The target is a DUF302 domain-containing protein from Pseudomonadota.

Target sequence: MKYIVKSNKSALESVEAIKTAAVANKFGVLHVHDLQNTLISKGFPFGSAAFALDVCNPQKAIEVLSFDISMAMVLPCKISVWEKDGSAFIGMVRPTAQLALLNDSEELSEAAGEVEATLIRIIDEAAA

Starting minibinder: SAREELRRLKRDAYRTLDRIFEEQGRLYARYNAKKAERDRLRAAGRRDRRLQRQVARLDRQLDAMEALIASNNDALMATLLDFLDRVARGQ

Here is the predicted structure of the unmutated complex.
């Protein structure tokens, strides 16, 4: 269902490494949600780093949405970075698992597999 | 035919996306190198006004590069949205 690795970097360094690895693999990092800072700014004490990154391969988005526009429900992809017990982690819900909940199309299954493999490479590179 | 037009629209979008990603890759390479230089000078020049002035100049350059990176990300999204709009209009 999910893919999680421990990062050899801090959470902030991991976010920056994801940006570099994503562009090398034709994913844009469209937005970075700093969840800790957002919660603190709203008056909620939150002592752990947590980030949610919206990432998109626009060419794959074109392929998927051209085939089935309702797949907008699961786009863009999300990579998360968080700290726990002094370690940083990078993870995602697997695109193939999300697709299995929505559709059994062979074309979409193949596309989700390709996106997932690329995201795993991005995550592994960032965590190294 | 409609199928041929869709293939043409995809090719045009893919060409634009490839150009943007090539530019973005060059920007990230330059940004990461300049940030590493800025971090090294900041660590070395804590009490050196000449190095502090260099760090300030690098900070301004890094800010400008961040804006360009953000603009290219906006262009990626704009390319996707333009494609979807053209498909909806039958062009």
């Amino acid at each position: 269902m999910k893919y999680i690795v421990k990062s050899n970097k801090s959470a902030l360094e991991s976010v920056e490494a994801i940006k570099t690895a994503a562009v090398a693999n034709k994913f844009g990092v469209l937005h970075v949600h700093d969840l800790q800072n957002t919660l603190i700014s709203k008056g909620f004490p939150f002592g752990s780093a947590a980030f949610a990154l919206d990432v998109c391969n626009p060419q794959k988005a074109i392929e998927v949405l051209s085939f089935d526009i309702s797949m907008a429900m699961v786009l863009p992809c999300k990579i998360s970075v968080w700290e726990k017990d002094g370690s940083a982690f990078i993870g995602m819900v697997r695109p193939t698992a999300q697709l299995a909940l929505l559709n059994d199309s062979e074309e979409l299954s193949e596309a989700a597999g390709e996106v997932e493999a690329t995201l795993i490479r991005i995550i592994d590179e960032a965590a190294a | 035919s409609a199928r041929e037009e869709l293939r043409r629209l995809k090719r045009d979008a893919y060409r634009t996306l490839d150009r943007i990603f090539e530019e973005q890759g060059r920007l990230y390479a330059r940004y990461n190198a300049k940030k590493a230089e800025r971090d090294r000078l900041r660590a070395a020049g804590r009490r050196d006004r000449r190095l502090q002035r260099q760090v300030a100049r690098l900070d301004r350059q890094l800010d400008a590069m961040e804006a360009l990176i953000a603009s290219n990300n906006d262009a990626l999204m704009a390319t996707l949205l333009d494609f979807l709009d053209r498909v909806a209009r039958g062009q």

Every structure and binding effect here is a computational prediction rather than a laboratory measurement.

## Step 1: Three phenylalanines

Tighter or looser binding after the binder substitutions L17F, I69F and L81F? Neither, really, in the prediction, so the starting design remains the template for the next step. F17 keeps leucine's contacts with target P58 and Q59 and also reaches I62. Positions 69 and 81 have no lasting partner before or after. Binder N73 and M77 pick up target L30 while binder L76 loses target P58, so gains and losses may cancel.

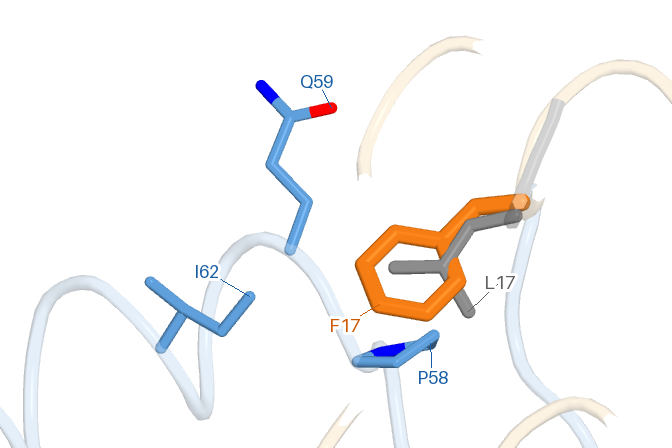
L17F beside target P58, Q59 and I62, with the old side chain gray, the new one orange and target residues blue. Each close-up shows one of several predicted models, with close polar atoms joined by dashes; the description keeps to bonds found in a majority of the models.

## Step 2: Positions 26, 28 and 73

What's the likely effect of R26A, Y28F and N73W? A loss in predicted binding, so the template stays. F28 adds target T20 to tyrosine's contacts with K19 and V23. W73 lies against target V23, G28 and L30 but gives up asparagine's hydrogen bond to the V29 backbone, which may be the cost. Binder position 26 makes no stable contact either way.

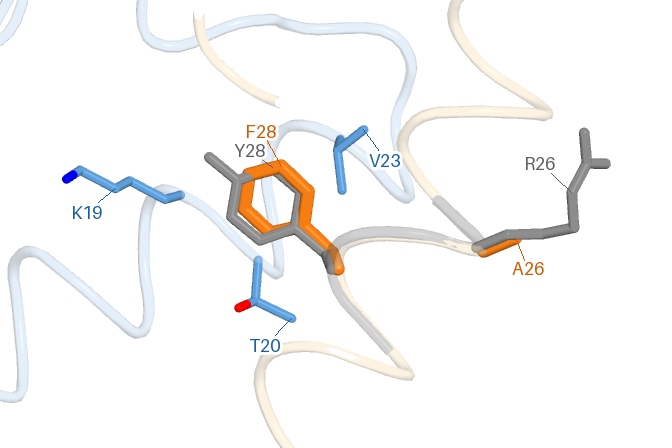
Y28F and R26A, with target K19, T20 and V23.

## Step 3: Glycine at 28

What would you expect Y28G, L76N and F83M to do to binding? Weaken it greatly, by prediction, and none is kept. The original side chains cover target K19 and V23, P58, and I62, respectively. The variant cannot be placed reliably, so lost hydrophobic cover and a helix loosened by glycine are only plausible explanations.

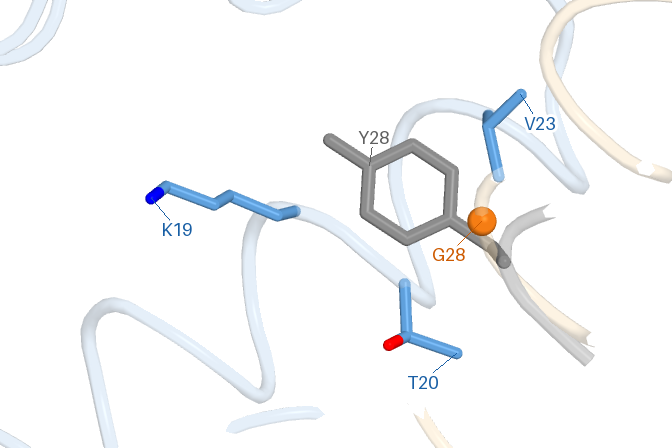
Y28G laid onto the template's pose, near target K19, T20 and V23.

## Step 4: Along the first helix

Tighter or looser after Y14A, Y28Q and N32H? Much looser, as modelled, and the template holds. This removes the rings resting on target Q59, I62, K19 and V23, and replaces the asparagine bonded to target T20. No trustworthy arrangement emerges to show which loss matters.

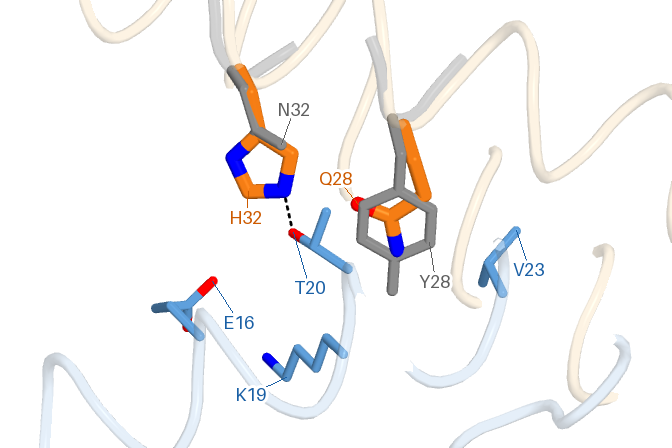
Y28Q and N32H, with target E16, K19, T20 and V23.

## Step 5: A row of leucines

What's the likely effect of L76M, L80H and L84F? A large predicted loss, so the leucines stay. They line target P58, A61, I62 and L65. Polar histidine may suit that greasy surface poorly, but the new contacts are too uncertain to tell.

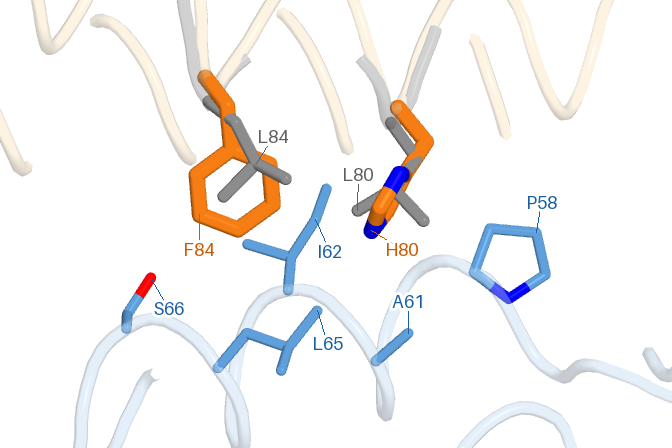
L80H and L84F, with target A61, I62 and L65.

## Step 6: Positions 10, 24 and 76

What should K10Q, Q24I and L76T do to binding, if anything? They are predicted to weaken it sharply and are dropped. The original residues touch target I62, V23 and P58, respectively, while the variant finds no convincing fit. Isoleucine and threonine branch close to the backbone, which may sit awkwardly in these helices.

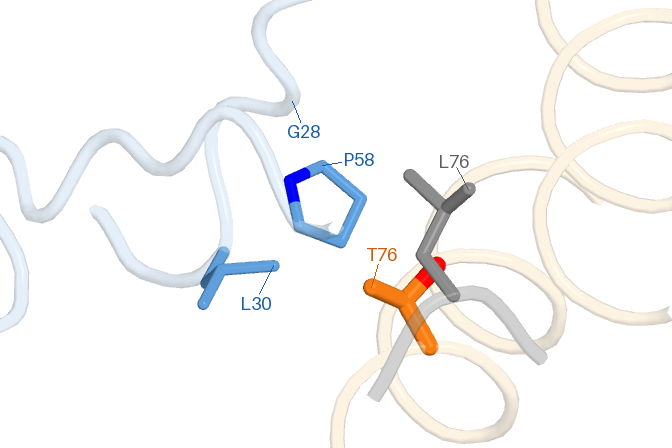
L76T, with target G28, L30 and P58.

## Step 7: Tyrosine out, tyrosine in

Tighter or looser after Y14T, D18E and N73Y? Far looser in the prediction, leaving the template unchanged. Binder Y14 covers target Q59 and I62, D18 forms a salt bridge with target K26, and N73 bonds to the target's V29 backbone. Glutamate preserves the charge, but without a dependable structure we cannot say the bridge survives.

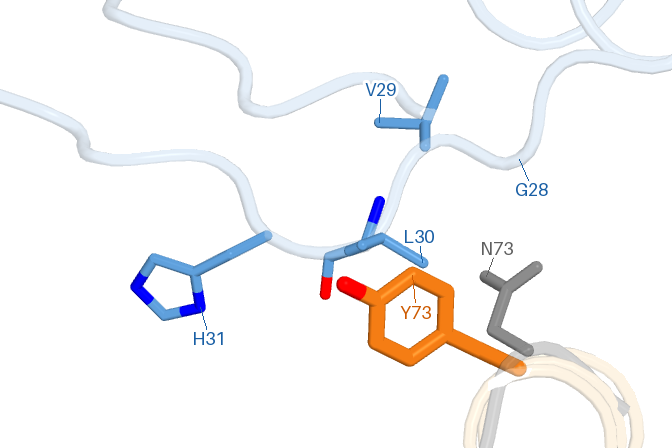
N73Y laid onto the template's pose, near target G28, V29, L30 and H31.

## Step 8: Tryptophan at 10

What's the likely effect of K10W, D18Q and N73G? A steep fall in computed binding, and nothing carries forward. A bulky ring replaces the lysine on target I62, glutamine lacks the charge to pair with target K26, and glycine has no side chain to offer target V29. Any could contribute, as the variant's placement is unresolved.

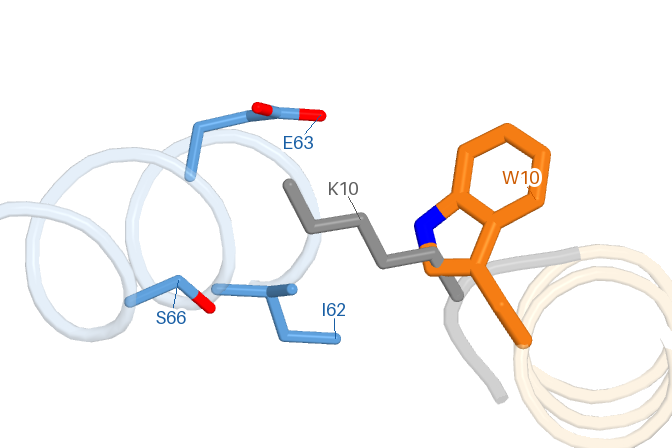
K10W laid onto the template's pose, near target I62, E63 and S66.

## Step 9: Lysine at 76

How would you expect binding to respond to D18E, N73L and L76K? It is predicted to weaken greatly, so the template stands. There is no reliable complex to inspect. Still, leucine cannot reproduce asparagine's hydrogen bond to target V29, and a charged lysine may be unwelcome where binder L76 meets target P58.

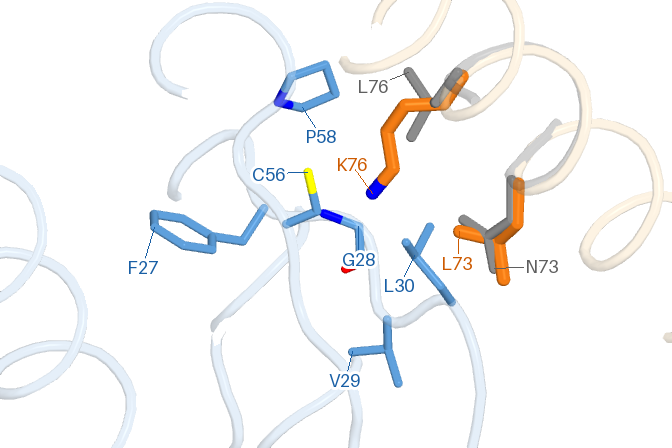
N73L and L76K laid onto the template's pose, near target V29, L30 and P58.

## Step 10: Rings at 17, 28 and 73

Tighter or looser after L17F, Y28F and N73W? Tighter, the prediction says, and this becomes the template. F17 again adds target I62, and F28 adds target T20. This time W73 covers target V23, G28 and L30 while retaining the hydrogen bond to the V29 backbone. Tryptophan can do both because its broad ring carries an NH donor.

Step 2 shares two of these substitutions, but has A26 and lacks F17. The benefit therefore seems to depend on the combination.

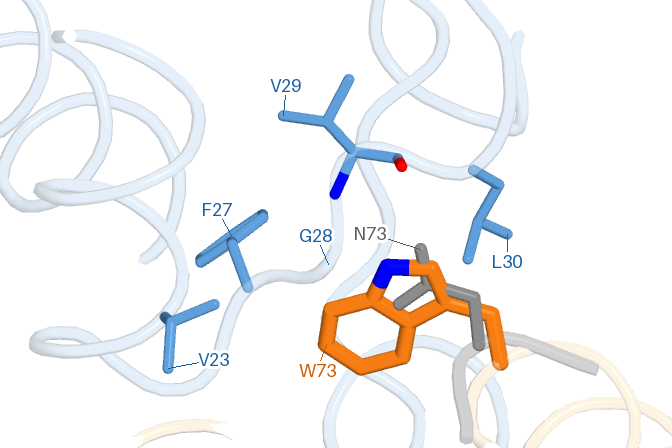
N73W, with target V23, G28, V29 and L30.

## Step 11: Positions 14, 73 and 83

What's the likely effect of Y14H, W73N and F83V? A large loss in modelled binding, so all three are discarded. H14 holds target Q59 but loses I62, which binder V83 still touches. N73 keeps the bond to target V29 without tryptophan's packing, and binder L76 leaves target P58. Reduced nonpolar contact is a reasonable explanation.

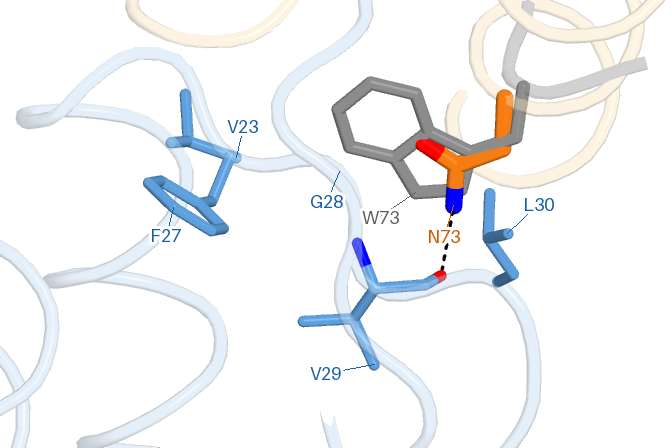
W73N, with target V23, G28, V29 and L30.

## Step 12: Positions 9, 59 and 69

What would you expect from L9I, D59E and I69F? Stronger predicted binding, and this variant becomes the template. None of the old residues consistently touches the target, nor does I9. But the binder shifts, and F69 settles against target G28, L30, C56 and P58, a largely nonpolar patch suited to a ring. Binder W73 leaves target V23 and now sits on L30, C56, P58 and A61.

Binder F21 gains target V23, and binder Y31 hydrogen-bonds to target E16. On the other hand, binder Y14 and F17 lose target I62, and E59 brings a like charge near target E16. F69 is a tempting explanation, but it is not tested alone and finds no partner in step 1.

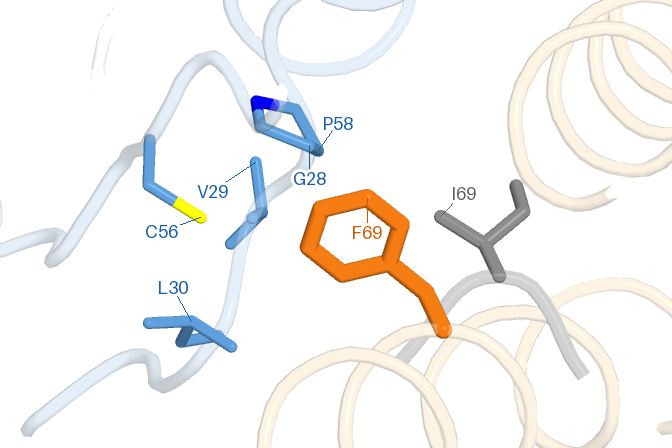
I69F, with the old binder laid onto the new pose, near target G28, L30, C56 and P58.

## Step 13: Three reversions

Tighter or looser after F28Y, F69I and W73N? Much looser, as computed, so the template is retained. Both rings on the patch around target L30, C56 and P58 disappear, and a hydroxyl returns near target T20. The variant has no well-defined fit, perhaps because the shifted arrangement relies on those rings.

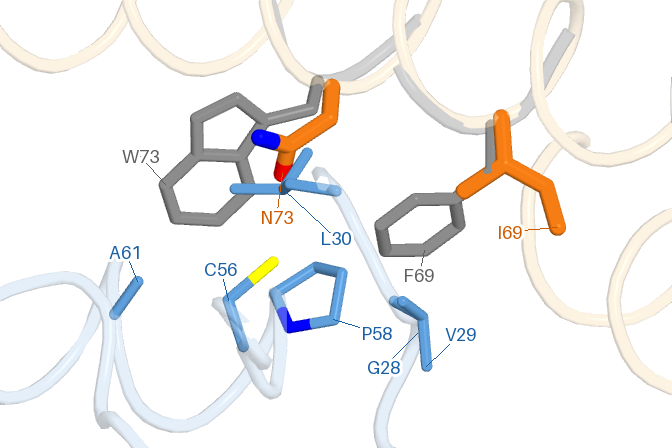
W73N and F69I laid onto the template's pose, near target L30, C56, P58 and A61.

## Step 14: Alanines and arginines

What's the likely effect of Y14A, A33R and A44R? A major predicted loss, and the template stays. Alanine removes the ring on target Q59, while the arginines add charge at positions with no regular target contact. Losing Y14 is a natural suspect, though no credible complex is available to confirm it.

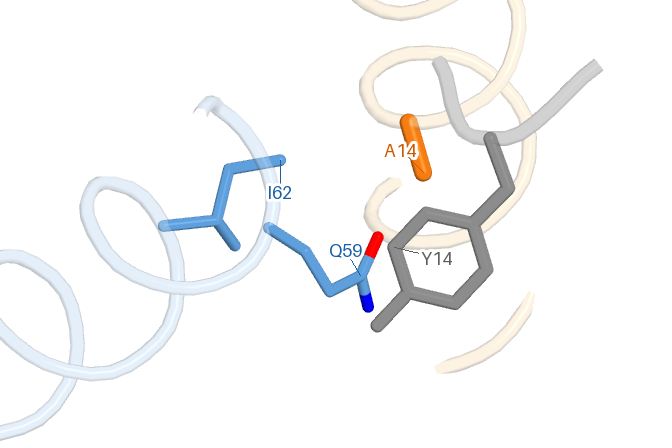
Y14A, with target Q59 and I62.

## Step 15: Positions 6, 32 and 84

What might L6P, N32S and L84R do to binding? They are expected to weaken it severely and are set aside. P6 loses a light touch on target I62 and S66, and proline may disrupt the helix. S32 drops the hydrogen bond to target T20. R84 only grazes target I69, where leucine rested on L65 and S66, and binder L80 also loses target L65.

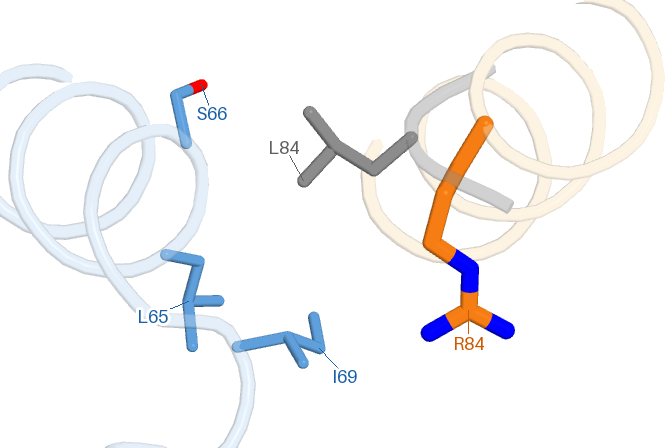
L84R, with target L65, S66 and I69.

## Step 16: Positions 10, 28 and 31

Tighter or looser after K10Y, F28L and Y31R? Predicted binding is about the same, so the template holds. Y10 keeps target I62 and adds hydrogen bonds with Q59 and E63. L28 keeps target V23 but loses K19 and T20. R31 replaces tyrosine's hydrogen bond to target E16 with a salt bridge, while binder K35 loses its own bridge there. These trades appear to balance.

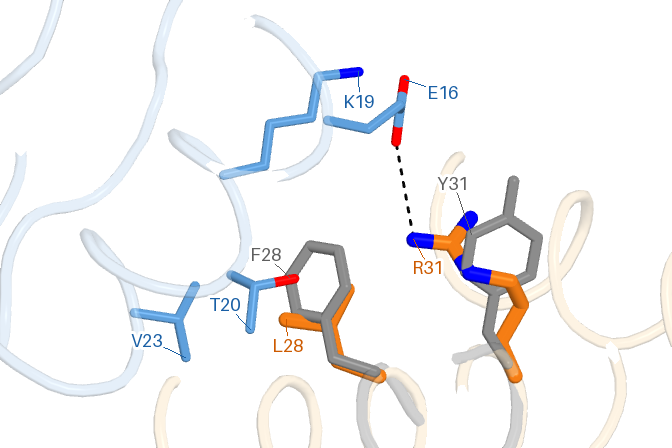
F28L and Y31R, with target E16, K19, T20 and V23.

## Step 17: Aspartate at 73

What's the likely effect of I9L, F28Y and W73D? A large drop in predicted binding, and none is adopted. Binder I9 has no lasting target contact, and Y28 restores a hydroxyl near target T20. Aspartate puts a small, charged group where tryptophan covered target L30, C56, P58 and A61. That seems the likeliest problem, although the variant's position is uncertain.

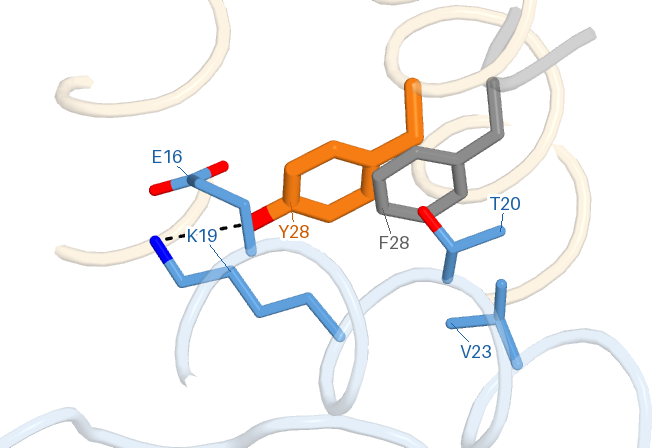
F28Y, with target E16, K19, T20 and V23.

## What this target wants

The best design comes from step 12 and carries L9I, L17F, Y28F, D59E, I69F and N73W. It is predicted to bind far better than the start, with a confidently modelled interface.

Final sequence: SAREELRRIKRDAYRTFDRIFEEQGRLFARYNAKKAERDRLRAAGRRDRRLQRQVARLERQLDAMEALFASNWDALMATLLDFLDRVARGQ

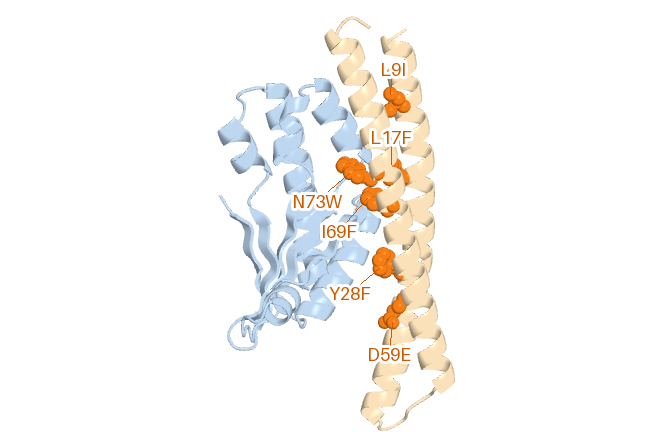
The final complex, with the target pale blue, the binder pale orange and side chains that differ from the start as orange spheres.

The predictions favor an aromatic core. Binder F69 and W73 share the target patch at L30, C56 and P58, binder F17 and F21 also meet target P58, and binder F28 spans target K19, T20 and V23. Beside them, binder Y14 rests on target Q59, while nonpolar L76, M77, L80, L81 and L84 cover the target helix from I62 to I69.

Around that core, the favored design supplies polar partners: binder D18 for target K26, N32 for target T20, Y31 and K35 for target E16, and E66 for target K19. Binder positions 10, 28 and 31 show some latitude when changed together.

The predictions argue against shrinking binder Y14 or W73, putting polar or charged residues in the leucine row, and adding glycine or proline to the helices. Because the substitutions come in groups, these are lessons about combinations, and the same ring can behave differently when its neighbors change.